Mutating an antibody against a single-stranded DNA-binding protein

The target was a single-stranded DNA-binding protein from the cyanobacterial order Synechococcales, or possibly one domain of it. The antibody's site covered a helix and the strands and loops beside it.

Target sequence: MTASITLVGRAATPLAAVFYESGSVRVTFAVTINRRRFGGPSEPFFLELWGKPAQRAHDEVQLGALIGVVGDLRMQDGKPWILVDRLEVLCAPCSDAAEVA

Starting antibody Fv: VH: EVQLQESGPSLVKPSQTLSLTCSVTGDSVSGHAYSWIRKFPGNKLEYMGYISKKGITIYHPSLKSRISITRDTSKNQHYLQLSSVTTEDTATYYCANDDDGYWGEGTLVTVSA VL: DIVLTQSPATLSVTPGDSVSLSCRASQSVLDYLHWYQQKSHESPRLLIKYATTLESGIPSRFSGSGSGTDFTLSINSVETEDFGMYFCQQSKSSISTFGGGTKLEIK

This is the structural model for those sequences.
Amino acid sequence: MTASITLVGRAATPLAAVFYESGSVRVTFAVTINRRRFGGPSEPFFLELWGKPAQRAHDEVQLGALIGVVGDLRMQDGKPWILVDRLEVLCAPCSDAAEVA
Amino acid sequence: EVQLQESGPSLVKPSQTLSLTCSVTGDSVSGHAYSWIRKFPGNKLEYMGYISKKGITIYHPSLKSRISITRDTSKNQHYLQLSSVTTEDTATYYCANDDDGYWGEGTLVTVSA
Amino acid sequence: DIVLTQSPATLSVTPGDSVSLSCRASQSVLDYLHWYQQKSHESPRLLIKYATTLESGIPSRFSGSGSGTDFTLSINSVETEDFGMYFCQQSKSSISTFGGGTKLEIK
């Protein structure tokens, strides 16, 4: 059995999509979470999505967006991967509006 | 109010290309994913493929060699082309907003000599 | 392909009866299962999305349940306007598939 995980984090890379002859779609990207007690960057979790949910994430998730993820956690090549069951965009990224002229 | 309307010929001869238009009002064709679905005589439904919000197309494998889904954002339309049709392509063709599950009224296309 | 099998093929009832329609998937679709109604000469109408969520504007006598491979559409106290075809759709895969439908008809 795999470990189930729910996390909230920010999209840390652009979403990469692979389109197969069968019509399947695989989307991968990285998400980071803030570690309490540290102000530095956290290690990423790698997300893998398939099918229609993958295509919708590819359409909707911008770099830096705050997302909620539910899925199955596994270790692959020493890195934490999540096979995503559900992804929701919680907040669009804070964009160029951070600078005031 | 989102409205989808299919249009095109109702009769097509075998070996010709079937061309249909989906006209969209109340939404942008680039604001959602859009799909084409057909219902055969006998009420079997087949999802033919779609065009994503970003313009990426995904097709049913059995149709991939002869299907094309495109769009024109200035006319707010998307299109189905199905080449080399046979009588087995006789069906009612629907366009749909794939994200929200809204379907057009459908248009019957008969393929016969 | 994910095959959706609907049962029964036909369900004959009297207005006021409560009914349940089944949709079974050949493999798990999680909750990516949707229910539609189609009356003669009309476009399909989304009733239930994501197995259990009632679409806006749909009467509360409709409800959906299930997850994974077994799904049910329930109609509490069928009204005359409810007669027609009902089908399920899975959107787990990029290319959706549909059930064969259940015809709800007046006894």

The target's helix offered positive charges at Lys52 and Arg56, negative ones at Asp59 and Glu60, and polar Gln55 and His58. Nearby lay hydrophobic Phe19 and Val25, a loop from Glu21 to Gly23, and a strand carrying Asp85 and Arg86.

Numbering runs sequentially along each chain. Antibody residues are marked heavy or light, and unmarked residues belong to the target. The structures were computed, so every effect on binding here is a prediction rather than a measurement.

1. Heavy Y50V, I56V and D98F gave a large predicted loss against the starting design. Originally, heavy Tyr50 and Ile56 in CDR-H2 rested against Gln55 and Phe19 respectively, while heavy Asp98 in CDR-H3 formed a salt bridge with Lys52. The mutant could not be placed reliably on the target. Losing that charge pair was a plausible cause, though the smaller valines may have contributed.

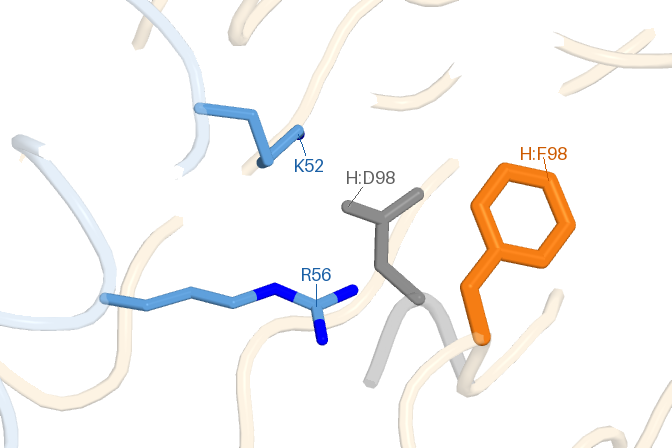
Heavy D98F near Lys52 and Arg56, overlaid on the earlier pose, with the old side chain gray, the new one orange and target residues blue. Only one of the repeated predictions is pictured each time, with dashes for its possible hydrogen bonds; the text goes by what most predictions agree on, which may be fewer bonds.

2. With heavy K53Y and I58M, both in CDR-H2, predicted affinity decreased sharply. Heavy Lys53 had paired with Glu60, a salt bridge tyrosine cannot make, and heavy Ile58 had covered Phe19, Gly23 and Val25. No dependable pose emerged to show what the replacements did.

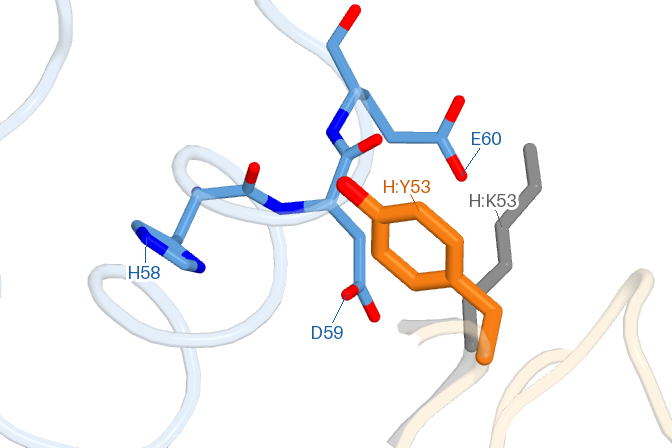
Heavy K53Y, overlaid on the earlier pose beside His58, Asp59 and Glu60.

3. Heavy K53Y with D98E was expected to hurt badly. The binding geometry was again uncertain. Glutamate preserved the charge that had faced Lys52, but with a longer reach. The recurrence of heavy K53Y cast suspicion on the missing Glu60 salt bridge without isolating it.

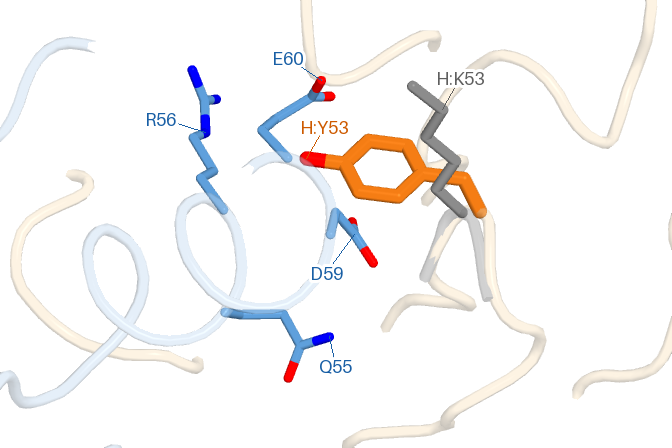
Heavy K53Y on the earlier pose, with Gln55, Arg56, Asp59 and Glu60.

4. Heavy I58Y and Y59K produced a large predicted loss. Heavy Tyr58 kept Phe19 and Val25 but exchanged Gly23 for Gln55, while heavy position 59 made no lasting contact before or after. Heavy Ile56 left Phe19, and light Ser94 lost its backbone hydrogen bond to Lys52, suggesting that the larger ring disturbed its neighbors.

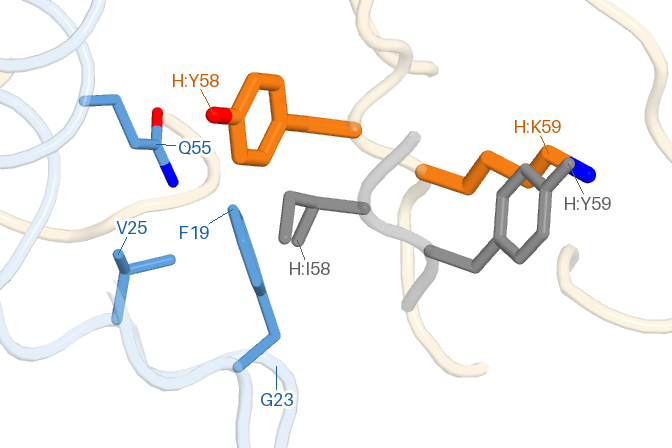
Heavy I58Y and Y59K with Phe19, Gly23, Val25 and Gln55.

5. Combining heavy I58V with light S94Y greatly decreased predicted affinity. In CDR-L3, light Ser94 had fitted against Gly51 and hydrogen-bonded to Gly23 and Lys52. Tyrosine instead touched Gly23 and bonded to the Ser22 backbone, and heavy Val58 had no stable contact. The space beside Gly51 may have been too tight for a ring.

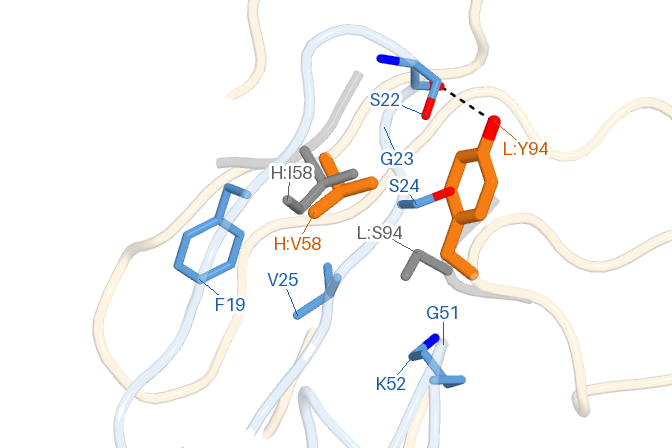
Light S94Y and heavy I58V near Phe19, Ser22, Gly23, Val25 and Gly51.

6. Heavy I56V with light Y32L and S91T brought a steep predicted loss. In CDR-L1, light Leu32 kept Pro53 and reached Trp50, but lacked tyrosine's hydrogen bond to the Asp85 backbone. Neighboring light Asp31 lost its Arg86 salt bridge, and heavy Val56 fell short of Phe19. New contacts between light Thr91 and Lys52 apparently could not compensate.

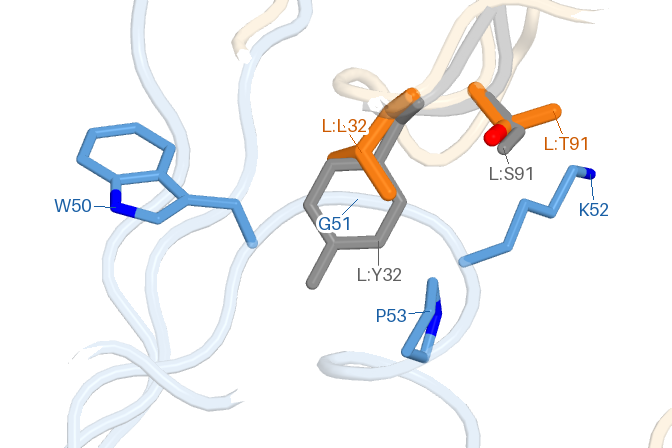
Light Y32L and S91T near Trp50, Lys52 and Pro53, with the old antibody overlaid on the new pose.

7. Heavy I58V and light L30I gave a predicted gain, and this mutant became the running best. Heavy Val58 held Phe19 and Gly23 while releasing Val25, and light Ile30 lay against Asp85 as leucine had. Elsewhere, heavy Tyr50 gained contact with Lys52, heavy Lys54 stopped leaning on His58, and heavy Asp98 lost a backbone hydrogen bond to Arg56. These exchanges did not clearly explain the gain.

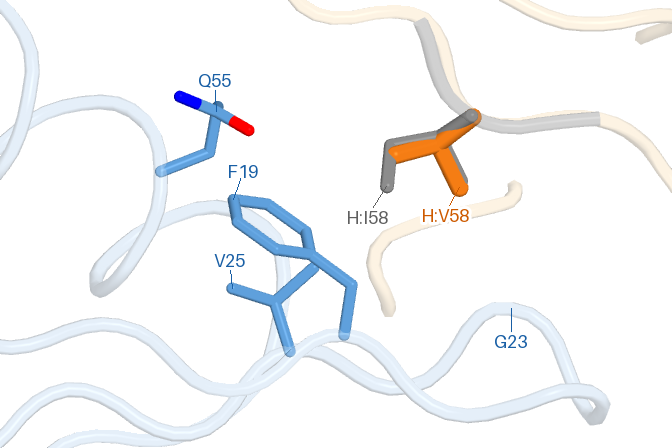
Heavy I58V with Phe19, Gly23, Val25 and Gln55.

8. On that new background, heavy D99K and light I30N were expected to hurt substantially. Heavy Asp99 had paired with Arg56 while sitting close to the like-charged Glu60. Lysine paired with Glu60 instead, and light Asn30 only grazed Asp85. Relieving a repulsion may not have been worth placing a positive charge near Arg56 and loosening the light chain's packing.

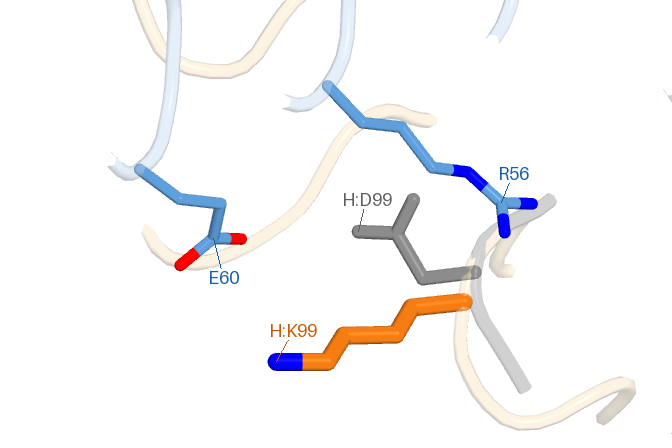
Heavy D99K with Arg56 and Glu60.

9. Heavy D99K and D100N with light S94T caused a large decrease in predicted affinity. This time heavy Lys99 found no steady partner, and heavy position 100 had none before or after. Light Thr94 kept serine's contacts and added Val25, leaving the broken Arg56 salt bridge as the likelier cause.

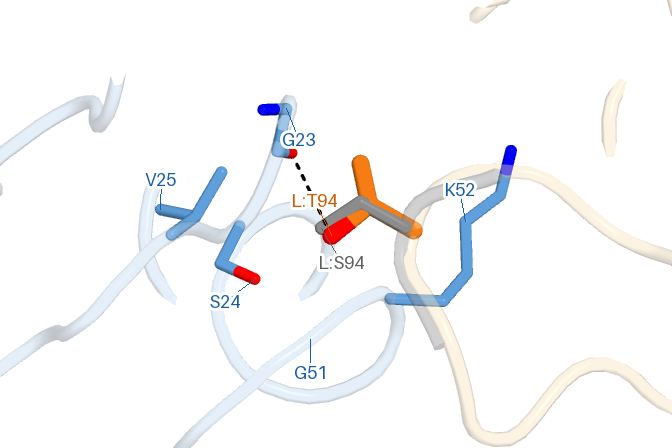
Light S94T near Gly23, Val25, Gly51 and Lys52.

10. Heavy Y50I, I56F and V58Y led to a predicted loss. Heavy Phe56 added contact with His58, and heavy Tyr58 reached Val25 and Gln55 while leaving Gly23. Heavy Ile50 gave up tyrosine's Gln55 hydrogen bond and most of its packing. Moving aromatic bulk along CDR-H2 did not seem to improve the overall fit.

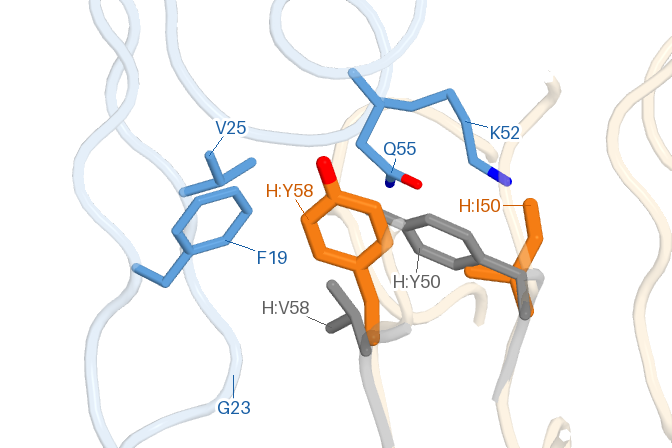
Heavy V58Y and Y50I with Phe19, Val25, Lys52 and Gln55.

11. For heavy D98Y with light K92V, the predicted loss was large. No trustworthy pose was found. Light Lys92 had bonded to Lys52 of the target through backbone atoms, which valine also has, whereas heavy Asp98 had used its charge. That made the missing acid the stronger suspect.

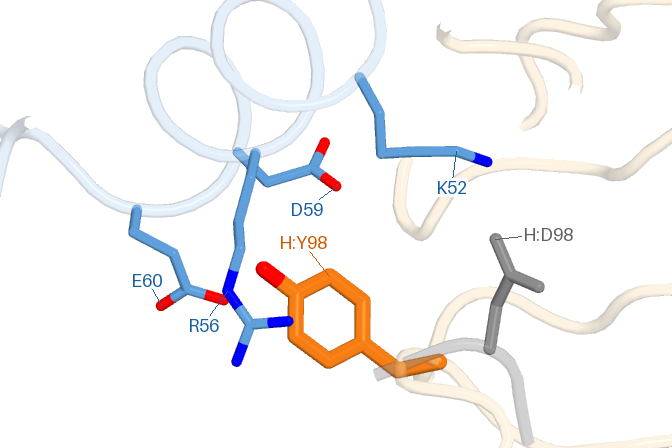
Heavy D98Y overlaid on the earlier pose near Lys52, Arg56, Asp59 and Glu60.

12. Light I30E and S94Y sharply decreased predicted affinity. The modeled complex was too uncertain to give new contacts. Glutamate may have been repelled by Asp85, where isoleucine had rested, and tyrosine may have crowded the space beside Gly23 and Gly51.

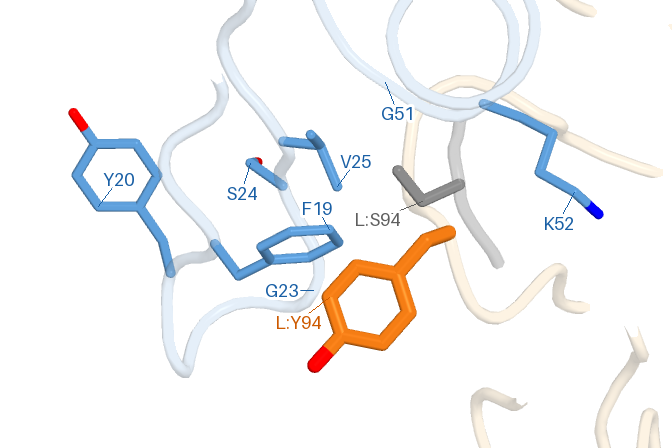
Light S94Y near Phe19, Gly23, Val25, Gly51 and Lys52.

13. Heavy Y50N, I56T and D99G left predicted affinity about unchanged, and the running best stayed. Heavy Asn50 still hydrogen-bonded to Gln55, and heavy Thr56 still touched Phe19. Glycine removed both the attraction to Arg56 and the repulsion from Glu60. These may have partly cancelled, perhaps aided by new hydrogen bonds from heavy Ser52 and Lys54 to Asp59.

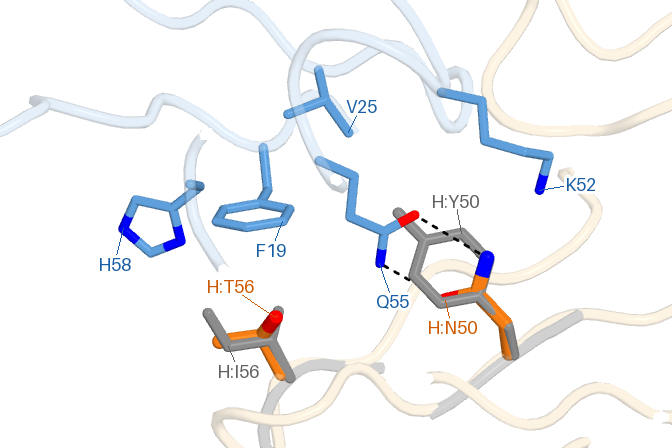
Heavy Y50N and I56T with Phe19, Lys52, Gln55 and His58.

14. Heavy Y50I with light S91D and S94T increased predicted affinity, and all three joined the running best. Light Ser91 had only brushed the target, but aspartate lay against Lys52 and formed a salt bridge with Arg56. Light Thr94 traded the Gly23 hydrogen bond for contact with Val25 and a backbone bond to Lys52. Heavy Ile50 scarcely reached Lys52 or Gln55. Another acid beside the helix's positive charges was an appealing explanation, though it was never tested alone.

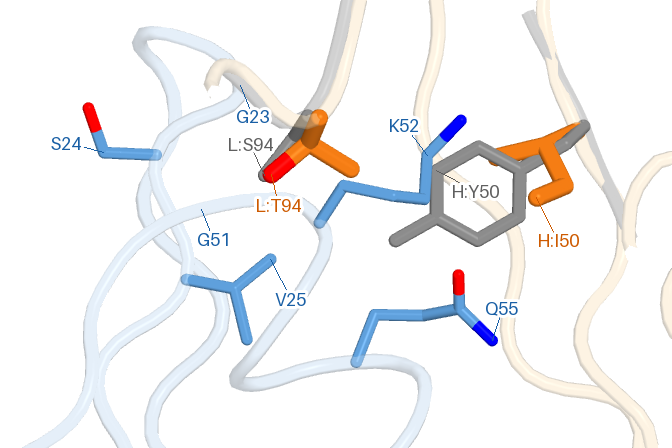
Light S94T and heavy Y50I near Gly23, Val25, Gly51, Lys52 and Gln55.

15. Heavy K54T and D98V with light I30V were expected to hurt severely. In the running best, heavy Lys54 engaged His58 and Asp59, heavy Asp98 bridged to both Lys52 and Arg56, and light Ile30 touched Asp85. The mutant had no reliable pose, plausibly in part because valine could not replace those salt bridges.

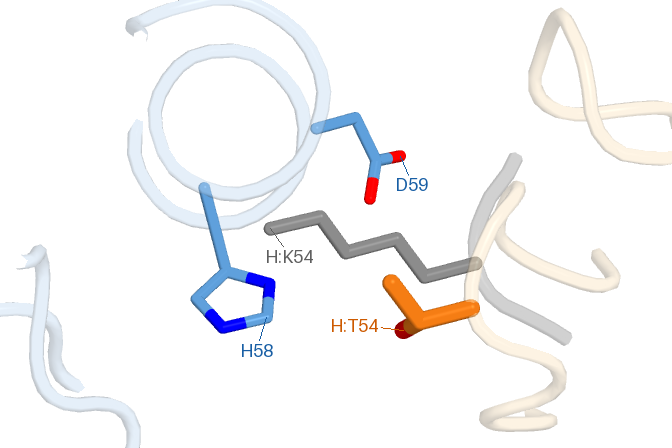
Heavy K54T with His58 and Asp59.

16. Heavy S52M and V58I with light Y50H gave a predicted loss. Where serine had touched only Gln55, heavy Met52 also reached Phe19, His58 and Asp59, and heavy Lys54 lost its packing against His58. Heavy Ile58 matched valine's contacts, while light His50 in CDR-L2 kept little of tyrosine's hold on Arg86. The broader reach apparently did not repay what was given up.

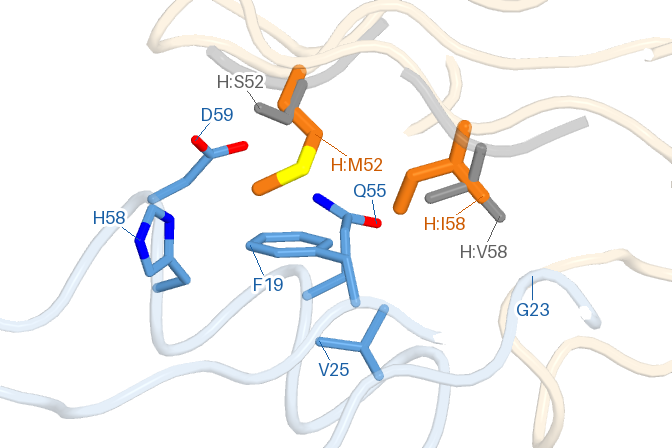
Heavy S52M and V58I near Phe19, Gly23, Gln55, His58 and Asp59.

17. With heavy S52Y and light Y32E and D91E, predicted affinity decreased. Light Glu91 added a salt bridge to Lys52, and heavy Tyr52 extended to Arg56 and Asp59. However, light Glu32 lost the Asp85 backbone hydrogen bond, and heavy Ile56 and Val58 both left Phe19. Those costs may have outweighed the new contacts on the helix.

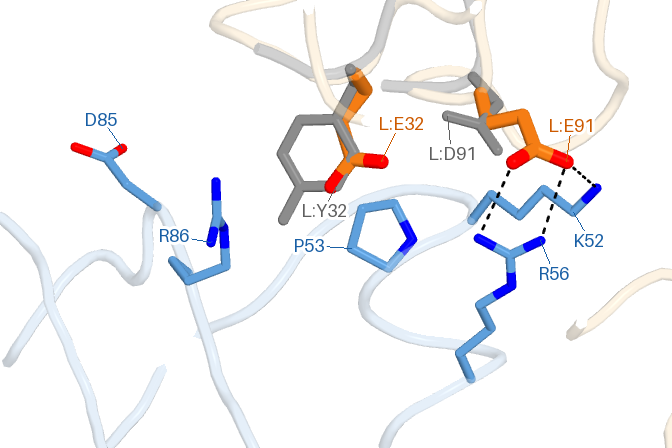
Light D91E and Y32E with Lys52, Pro53, Arg56, Asp85 and Arg86.

The best design overall was mutant 14, a predicted gain over the start that carried heavy Y50I and I58V with light L30I, S91D and S94T.

Final sequence: VH: EVQLQESGPSLVKPSQTLSLTCSVTGDSVSGHAYSWIRKFPGNKLEYMGIISKKGITVYHPSLKSRISITRDTSKNQHYLQLSSVTTEDTATYYCANDDDGYWGEGTLVTVSA VL: DIVLTQSPATLSVTPGDSVSLSCRASQSVIDYLHWYQQKSHESPRLLIKYATTLESGIPSRFSGSGSGTDFTLSINSVETEDFGMYFCQQDKSTISTFGGGTKLEIK

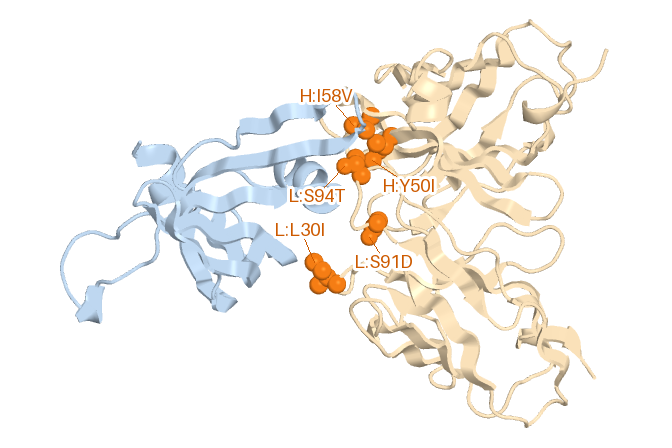
The final complex, with the target pale blue, the antibody pale orange and side chains that differ from the start as orange spheres.

For this target, the predictions favored acids around Lys52 and Arg56, supplied by heavy Asp98 and Asp99 and light Asp91. Every mutant that replaced heavy Asp98 fared much worse, even with glutamate, whereas heavy Asp99 could become glycine in one combination. Farther along the helix, the favored design used heavy Lys53 and Lys54 to engage His58, Asp59 and Glu60.

Around Phe19, Gly23 and Val25, the predictions preferred modest branched side chains: heavy Ile56, heavy Val58 and light Thr94. At Asp85 and Arg86, they favored nonpolar light Ile30, acidic light Asp31, and light Tyr32 and Tyr50 for hydrogen bonding and packing.

They argued against lysine at heavy 99, tyrosine at heavy 53, heavy 58 or light 94, bulk at heavy 52, and polar or acidic residues at light 30. Because every mutant combined mutations, each of these single-position preferences remained an inference.